# Mutating a minibinder against a Kribbella SH3 domain-containing protein

The target was an SH3 domain-containing protein from Kribbella, and the sequence shown may be just one domain of it.

Target sequence: MSRLVNIGRVVAGTALAASSLAVINVSSAHAIDCSQSFPDNSPNSVLIAKPDSAYHTGPGAACAVKDHRSGQANILCYKFNEFGHRWFYARDLSTPNLTGWIWEGNTEGIAGVQPRRCGA

Starting minibinder: MLLFLLNLDDRDLSPEEFKKEVTRQLKEFFRRLGLPVESITYRTKRRDGRTVTAFFVRLKSGERYYFEFLDGGRRRRSFFALA

Predicted structure:
Amino acid sequence: MSRLVNIGRVVAGTALAASSLAVINVSSAHAIDCSQSFPDNSPNSVLIAKPDSAYHTGPGAACAVKDHRSGQANILCYKFNEFGHRWFYARDLSTPNLTGWIWEGNTEGIAGVQPRRCGA
Amino acid sequence: MLLFLLNLDDRDLSPEEFKKEVTRQLKEFFRRLGLPVESITYRTKRRDGRTVTAFFVRLKSGERYYFEFLDGGRRRRSFFALA
């Protein structure tokens, strides 16, 4: 009697655990990483931020706003997020310096050496 | 060290007029610096309902510069300070 009960228990427990983990982990693996940072090699690339533009902790509007800045910043690199939006990892040059992520829609333009994709 | 000022006056420029005028101002900017231009080409793309125009400058020296303007550069003036 006890060995038959053990067989039924093992089958039920194993199947449920595997299903739950697969669903949760797959969905979470593609979320925007709001804590990304990249090296500052001081490239000769600049952007002009629109007045009072938000700089975020990561390349998405859902990422926390670090601060707002206007005017020229050094572009360090760029990424396209999961929604196809281009975001610049940039260092604003006002005091104190701010490095963060600015959406291309908050820029008026860029100039200098052509920016490269982050991680490239 | 290099200061580029784009000045489009108060005129409404068509997309083609914008590209021609920016090209002319870039050539003059580099000419005044003694940096003759080999070629300037451009590409226009739409992204998220915005027009993005990129200008590719190649100098006779082989140096390359890149300029990009959102929404066809609707601002009357843009100022870039390049190191």

All structures and outcomes here were computed, so each verdict reflects a predicted interface and not a measured affinity.

Trial 1. The mutations L82->V and A83->L changed the end of the binder's fifth strand, where L82 lay against target A111 and G112, and the A83 backbone hydrogen-bonded to target N44. The pair was expected to enhance affinity and became the parent sequence. The V82 backbone bonded to target Q72, while L83 covered target V46, A111 and G112. Binder F79 also largely replaced its neighbor F80 on the patch around target I48 and G109. The strand seems to have slid by one residue, perhaps seating its nonpolar side chains better.

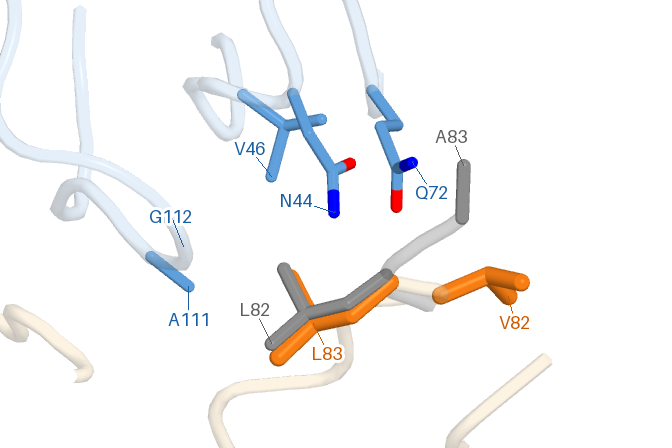
L82->V and A83->L near target N44, V46, Q72, A111 and G112, with old side chains gray, new ones orange and target residues blue. Each close-up shows one of several predicted models, with close polar atoms joined by dashes; the text follows the consensus of the predictions, so the two can differ.

Trial 2. L70->A, in the fourth strand, was paired with F79->I. L70 had touched target E104, and F79 had rested on target I48, G109, I110 and A111. Predicted binding was reduced. A70 made a backbone hydrogen bond with target E108, but I79 only grazed I48. Binder F80 returned to the patch as V82 and L83 lost contacts, suggesting that isoleucine could not hold the strand as the flat ring had, although L70->A may share the cost.

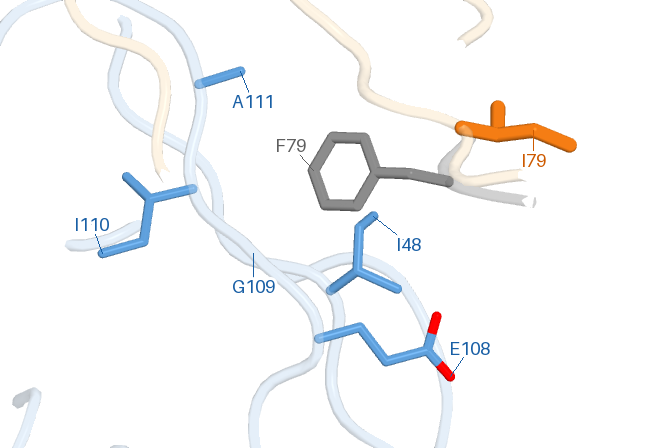
F79->I beside target I48 and E108 through A111.

Trial 3. F79->R alone replaced the same ring on the patch formed by target I48 and G109 through A111. This variant was expected to be a much weaker binder. The pose shifted, R79 scarcely reached I48, and binder V82 and L83 lost their holds on target Q72 and A111. A flexible, charged side chain was probably a poor match for this largely nonpolar surface.

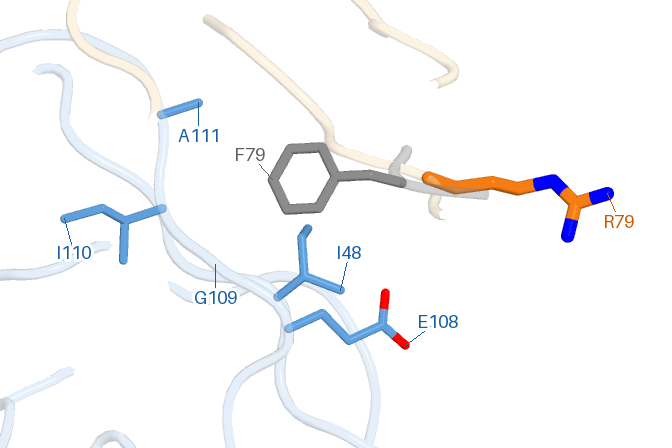
F79->R beside target I48, G109, I110 and A111.

Trial 4. F79->Y added a hydroxyl to the ring that covered that patch. By the model, the variant was far less likely to bind. Y79 hydrogen-bonded to the backbone of target E108 and touched E108 and G109, but left I48, I110 and A111. Binder V82 and L83 again lost contacts. Accommodating the hydroxyl apparently drew the ring out of place, so aromatic character alone was not enough.

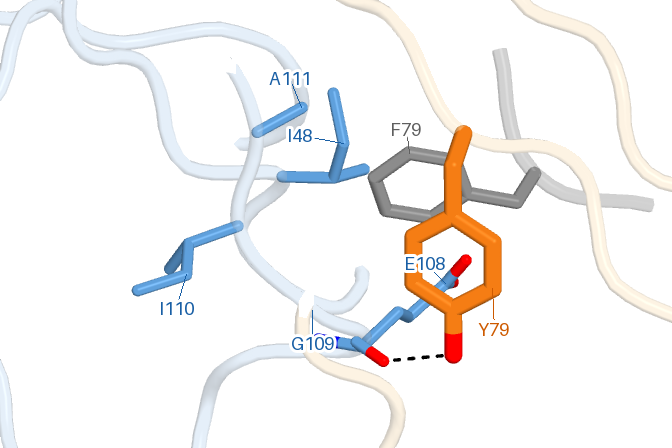
F79->Y with target I48 and E108 through A111.

Trial 5. R47->E, in the second strand, came with F80->A. Binder R47 had formed a salt bridge with target E104, touched target F80 and sat near the like charge of target R86; binder F80 only brushed target I48 and Q72. Predicted binding was essentially unchanged, and the parent sequence stayed. E47 now faced a like charge in E104, but binder R50 took over the salt bridge, which may have compensated. A80 remained marginal, suggesting that its ring had become dispensable.

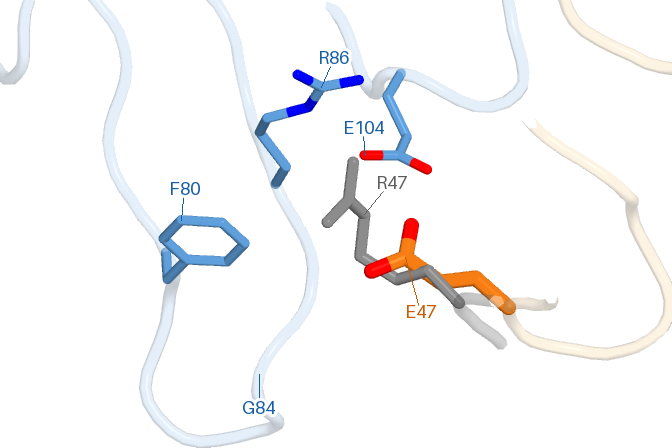
R47->E near target F80, G84, R86 and E104.

Trial 6. T41->R changed a second-strand residue with no stable target contact, and A81->V enlarged one that lightly touched target V46, I48, Q72 and A111. The result was inferior by the score. R41 made no lasting contact, while V81 settled against A111 and binder F79 lost I110 and A111. The branched valine may have crowded the ring, though neither mutation was tested alone.

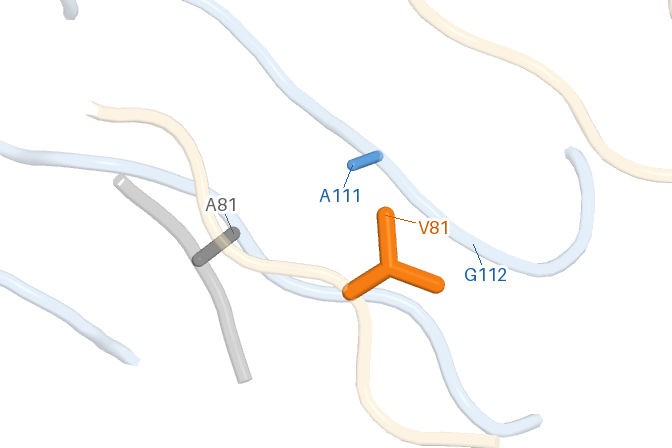
A81->V near target A111 and G112, with the old binder laid onto the new pose.

Trial 7. Y66->F was combined with L83->R. Y66, in the fourth strand, lay against target I110, Q114 and P115 and shared a backbone hydrogen bond with G112; L83 covered target V46, A111 and G112. Together they were expected to reduce affinity sharply. F66 kept the tyrosine's contacts, whereas R83 left the leucine's site and merely skimmed target N44, and binder V82 lost its bond to Q72. Placing a charge at a nonpolar site was the likelier cause.

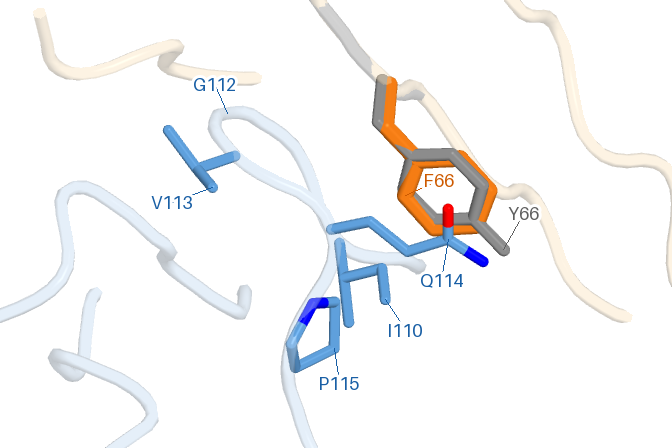
Y66->F with target I110 and G112 through P115.

Trial 8. R50->H altered the third strand, where the arginine sat close to the positive charge of target K50. The variant was expected to be a stronger binder and became the parent sequence. H50 nestled against target W103 and E104 and hydrogen-bonded to E104, while binder L70 regained a backbone bond with target E108. A compact, mostly neutral ring plausibly relieved repulsion while suiting both the tryptophan and the glutamate.

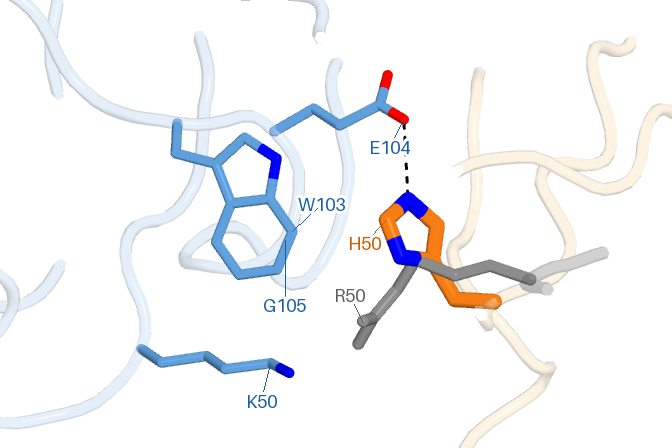
R50->H among target K50, W103, E104 and G105.

Trial 9. G72->M changed a binder loop residue with no steady target contact, and F80->R replaced the ring that only brushed target I48 and Q72. Predicted binding was improved, and both mutations entered the parent sequence. M72 stayed clear of the target and R80 hardly met I48. Elsewhere, binder L70 gained contact with target E108, R76 approached the like charge of target K50, and L83 lost G112. These contacts did not explain the gain.

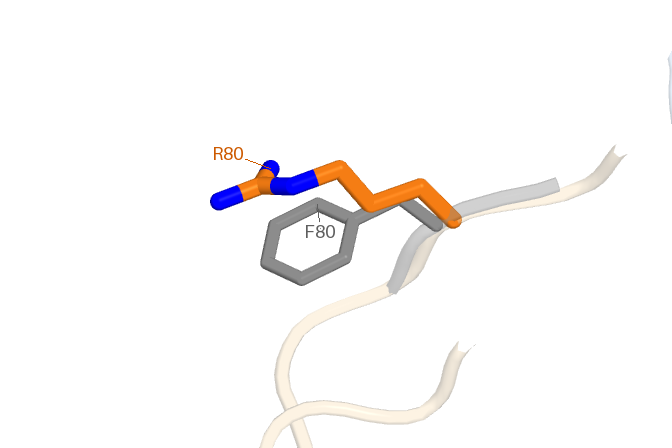
F80->R, with no target residue close enough to be drawn.

Trial 10. Y65->Q and Y66->H replaced adjacent fourth-strand tyrosines. Y65 had touched target G112, and Y66 had bonded to its backbone while lying against I110, Q114 and P115. The model rated this variant far less likely to bind. It could not be placed reliably on the target, so no new contacts could be read. Smaller, more polar side chains may have removed essential packing at either or both positions.

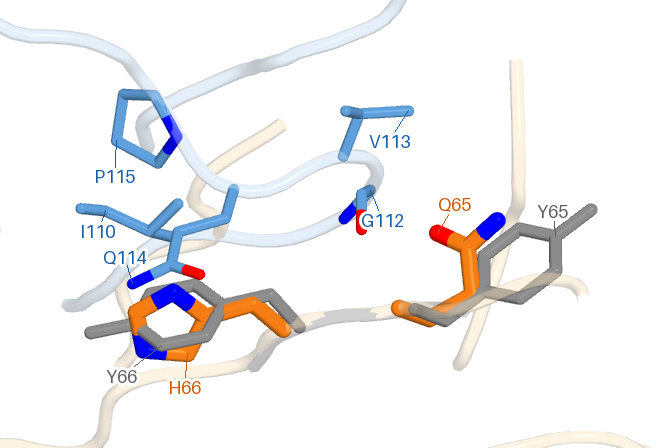
Y65->Q and Y66->H near target I110 and G112 through P115, with the variant laid onto the earlier design's pose.

Trial 11. V52->I and F56->W enlarged third-strand residues, of which V52 grazed target R86 and E104 and F56 grazed target Q114. Expected affinity stayed about level, and neither was kept. I52 remained peripheral, while W56 hydrogen-bonded to Q114. An exposed hydrogen bond competes with water, which may be why it added little.

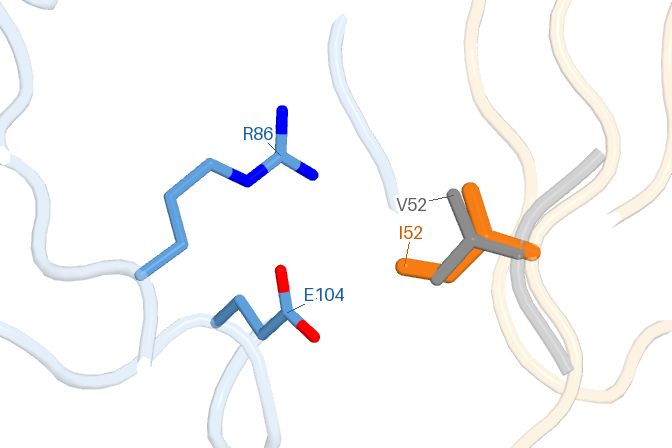
V52->I near target R86 and E104.

Trial 12. T44->I, at a second-strand position without steady target contact, accompanied F56->W at the fringe near target Q114. The variant was comparable to the parent sequence by the score and was set aside. W56 again bonded to Q114, and I44 apparently lay too far from the target to matter.

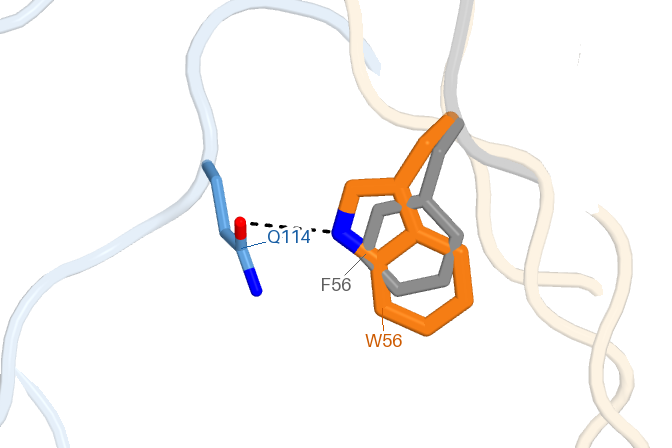
F56->W beside target Q114.

Trial 13. K45->I removed a second-strand charge with no lasting target contact, while V52->I again extended the residue bordering target R86 and E104. Predicted binding hardly moved, leaving the parent sequence in place. Neither isoleucine gained a contact, and binder R47 and L70 lost their packing against target E104 and E108, respectively, which seemed to cost little.

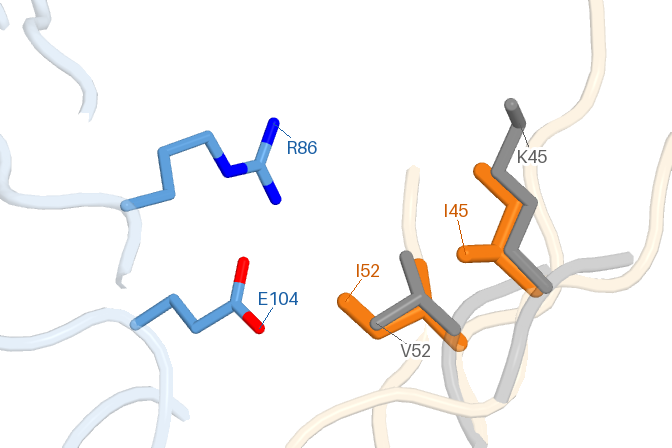
V52->I and K45->I, with target R86 and E104.

Trial 14. L70->H replaced a leucine that touched target E108 and shared a backbone hydrogen bond with it. The variant was about as likely to bind, by the model, and was not adopted. H70 kept that bond, hydrogen-bonded to target T107 and lay along T107 through G109. However, binder H50 lost target W103 and binder E68 neared the like charge of target E104, possibly cancelling the gains.

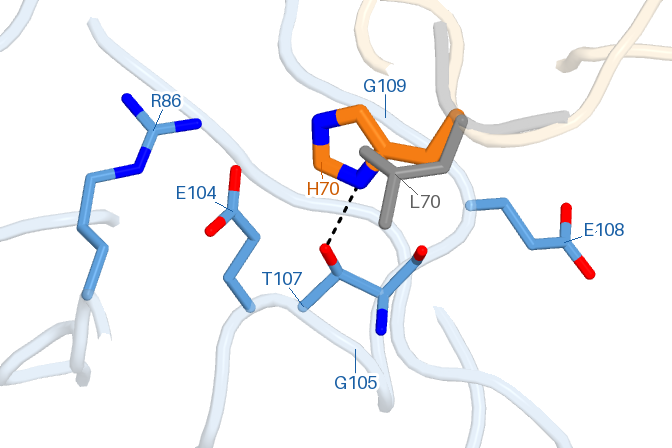
L70->H near target E104, G105, T107, E108 and G109.

Trial 15. D9->G changed a loop residue with no stable target contact, alongside F56->W at the ring that skimmed target Q114. No real change in affinity was expected, so the parent sequence stood. G9 made no contact, and the bond from W56 to Q114 once more brought no evident benefit.

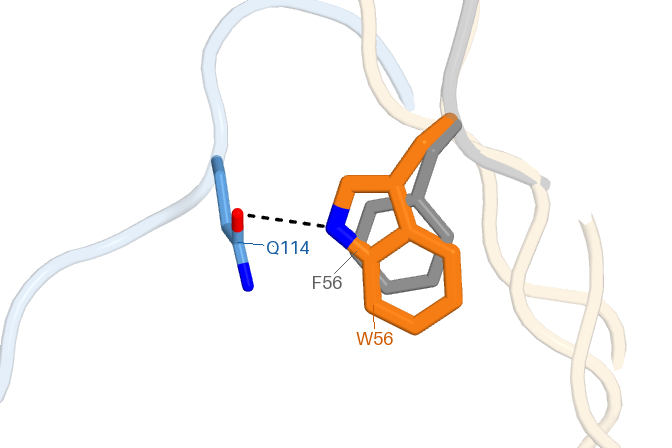
F56->W with target Q114.

Trial 16. D48->L was paired with F56->S. Binder D48, in a loop, had touched and hydrogen-bonded to target H85 near the like charge of target E104; F56 had brushed Q114. Predicted binding was about the same, and neither mutation was kept. L48 and S56 made no steady target contacts. Relief of repulsion may have offset the lost bond, or both positions may simply have mattered little.

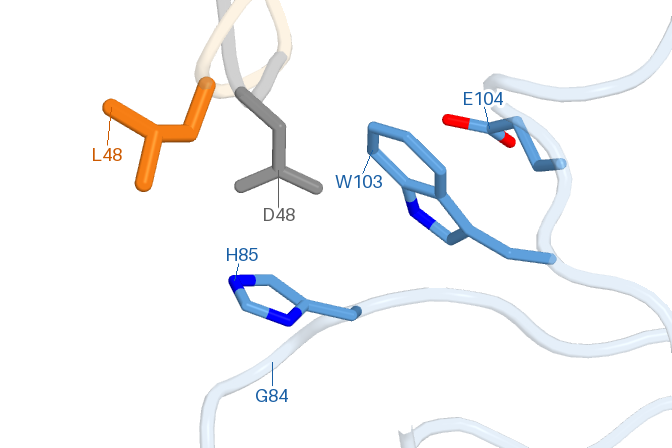
D48->L near target G84, H85, W103 and E104.

The best design came from trial 9 and carried R50->H, G72->M, F80->R, L82->V and A83->L. It was far superior to the start by the score, and its interface was predicted with confidence.

Final sequence: MLLFLLNLDDRDLSPEEFKKEVTRQLKEFFRRLGLPVESITYRTKRRDGHTVTAFFVRLKSGERYYFEFLDMGRRRRSFRAVL

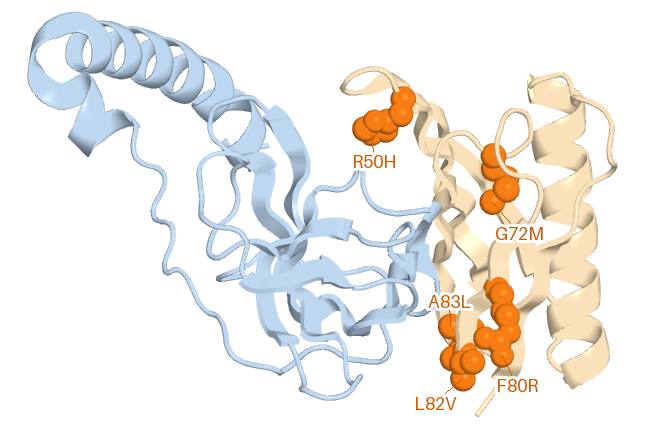
The final complex, with the target pale blue, the binder pale orange and side chains that differ from the start as orange spheres.

The predictions favor a binder whose fourth strand pairs with the target backbone, through binder positions 66, 68 and 70 and target G112, I110 and E108. Tyrosines at 65 and 66 are best retained, although phenylalanine at 66 preserved the contacts. Binder F67 on target A111 and the salt bridge from binder E68 to target R86 belong to this interface but were never varied.

On the fifth strand, the model prefers phenylalanine at 79 over target I48, G109 and A111, with tyrosine, arginine and probably isoleucine to be avoided. It also appears to favor a small residue at 81, and valine at 82 together with leucine, not arginine, at 83. At binder position 50, histidine against target W103 and E104 is favored over arginine near target K50. Positions 47, 48, 52, 56 and 70 looked more tolerant, and extra hydrogen bonds from 56 or 70 brought no predicted gain.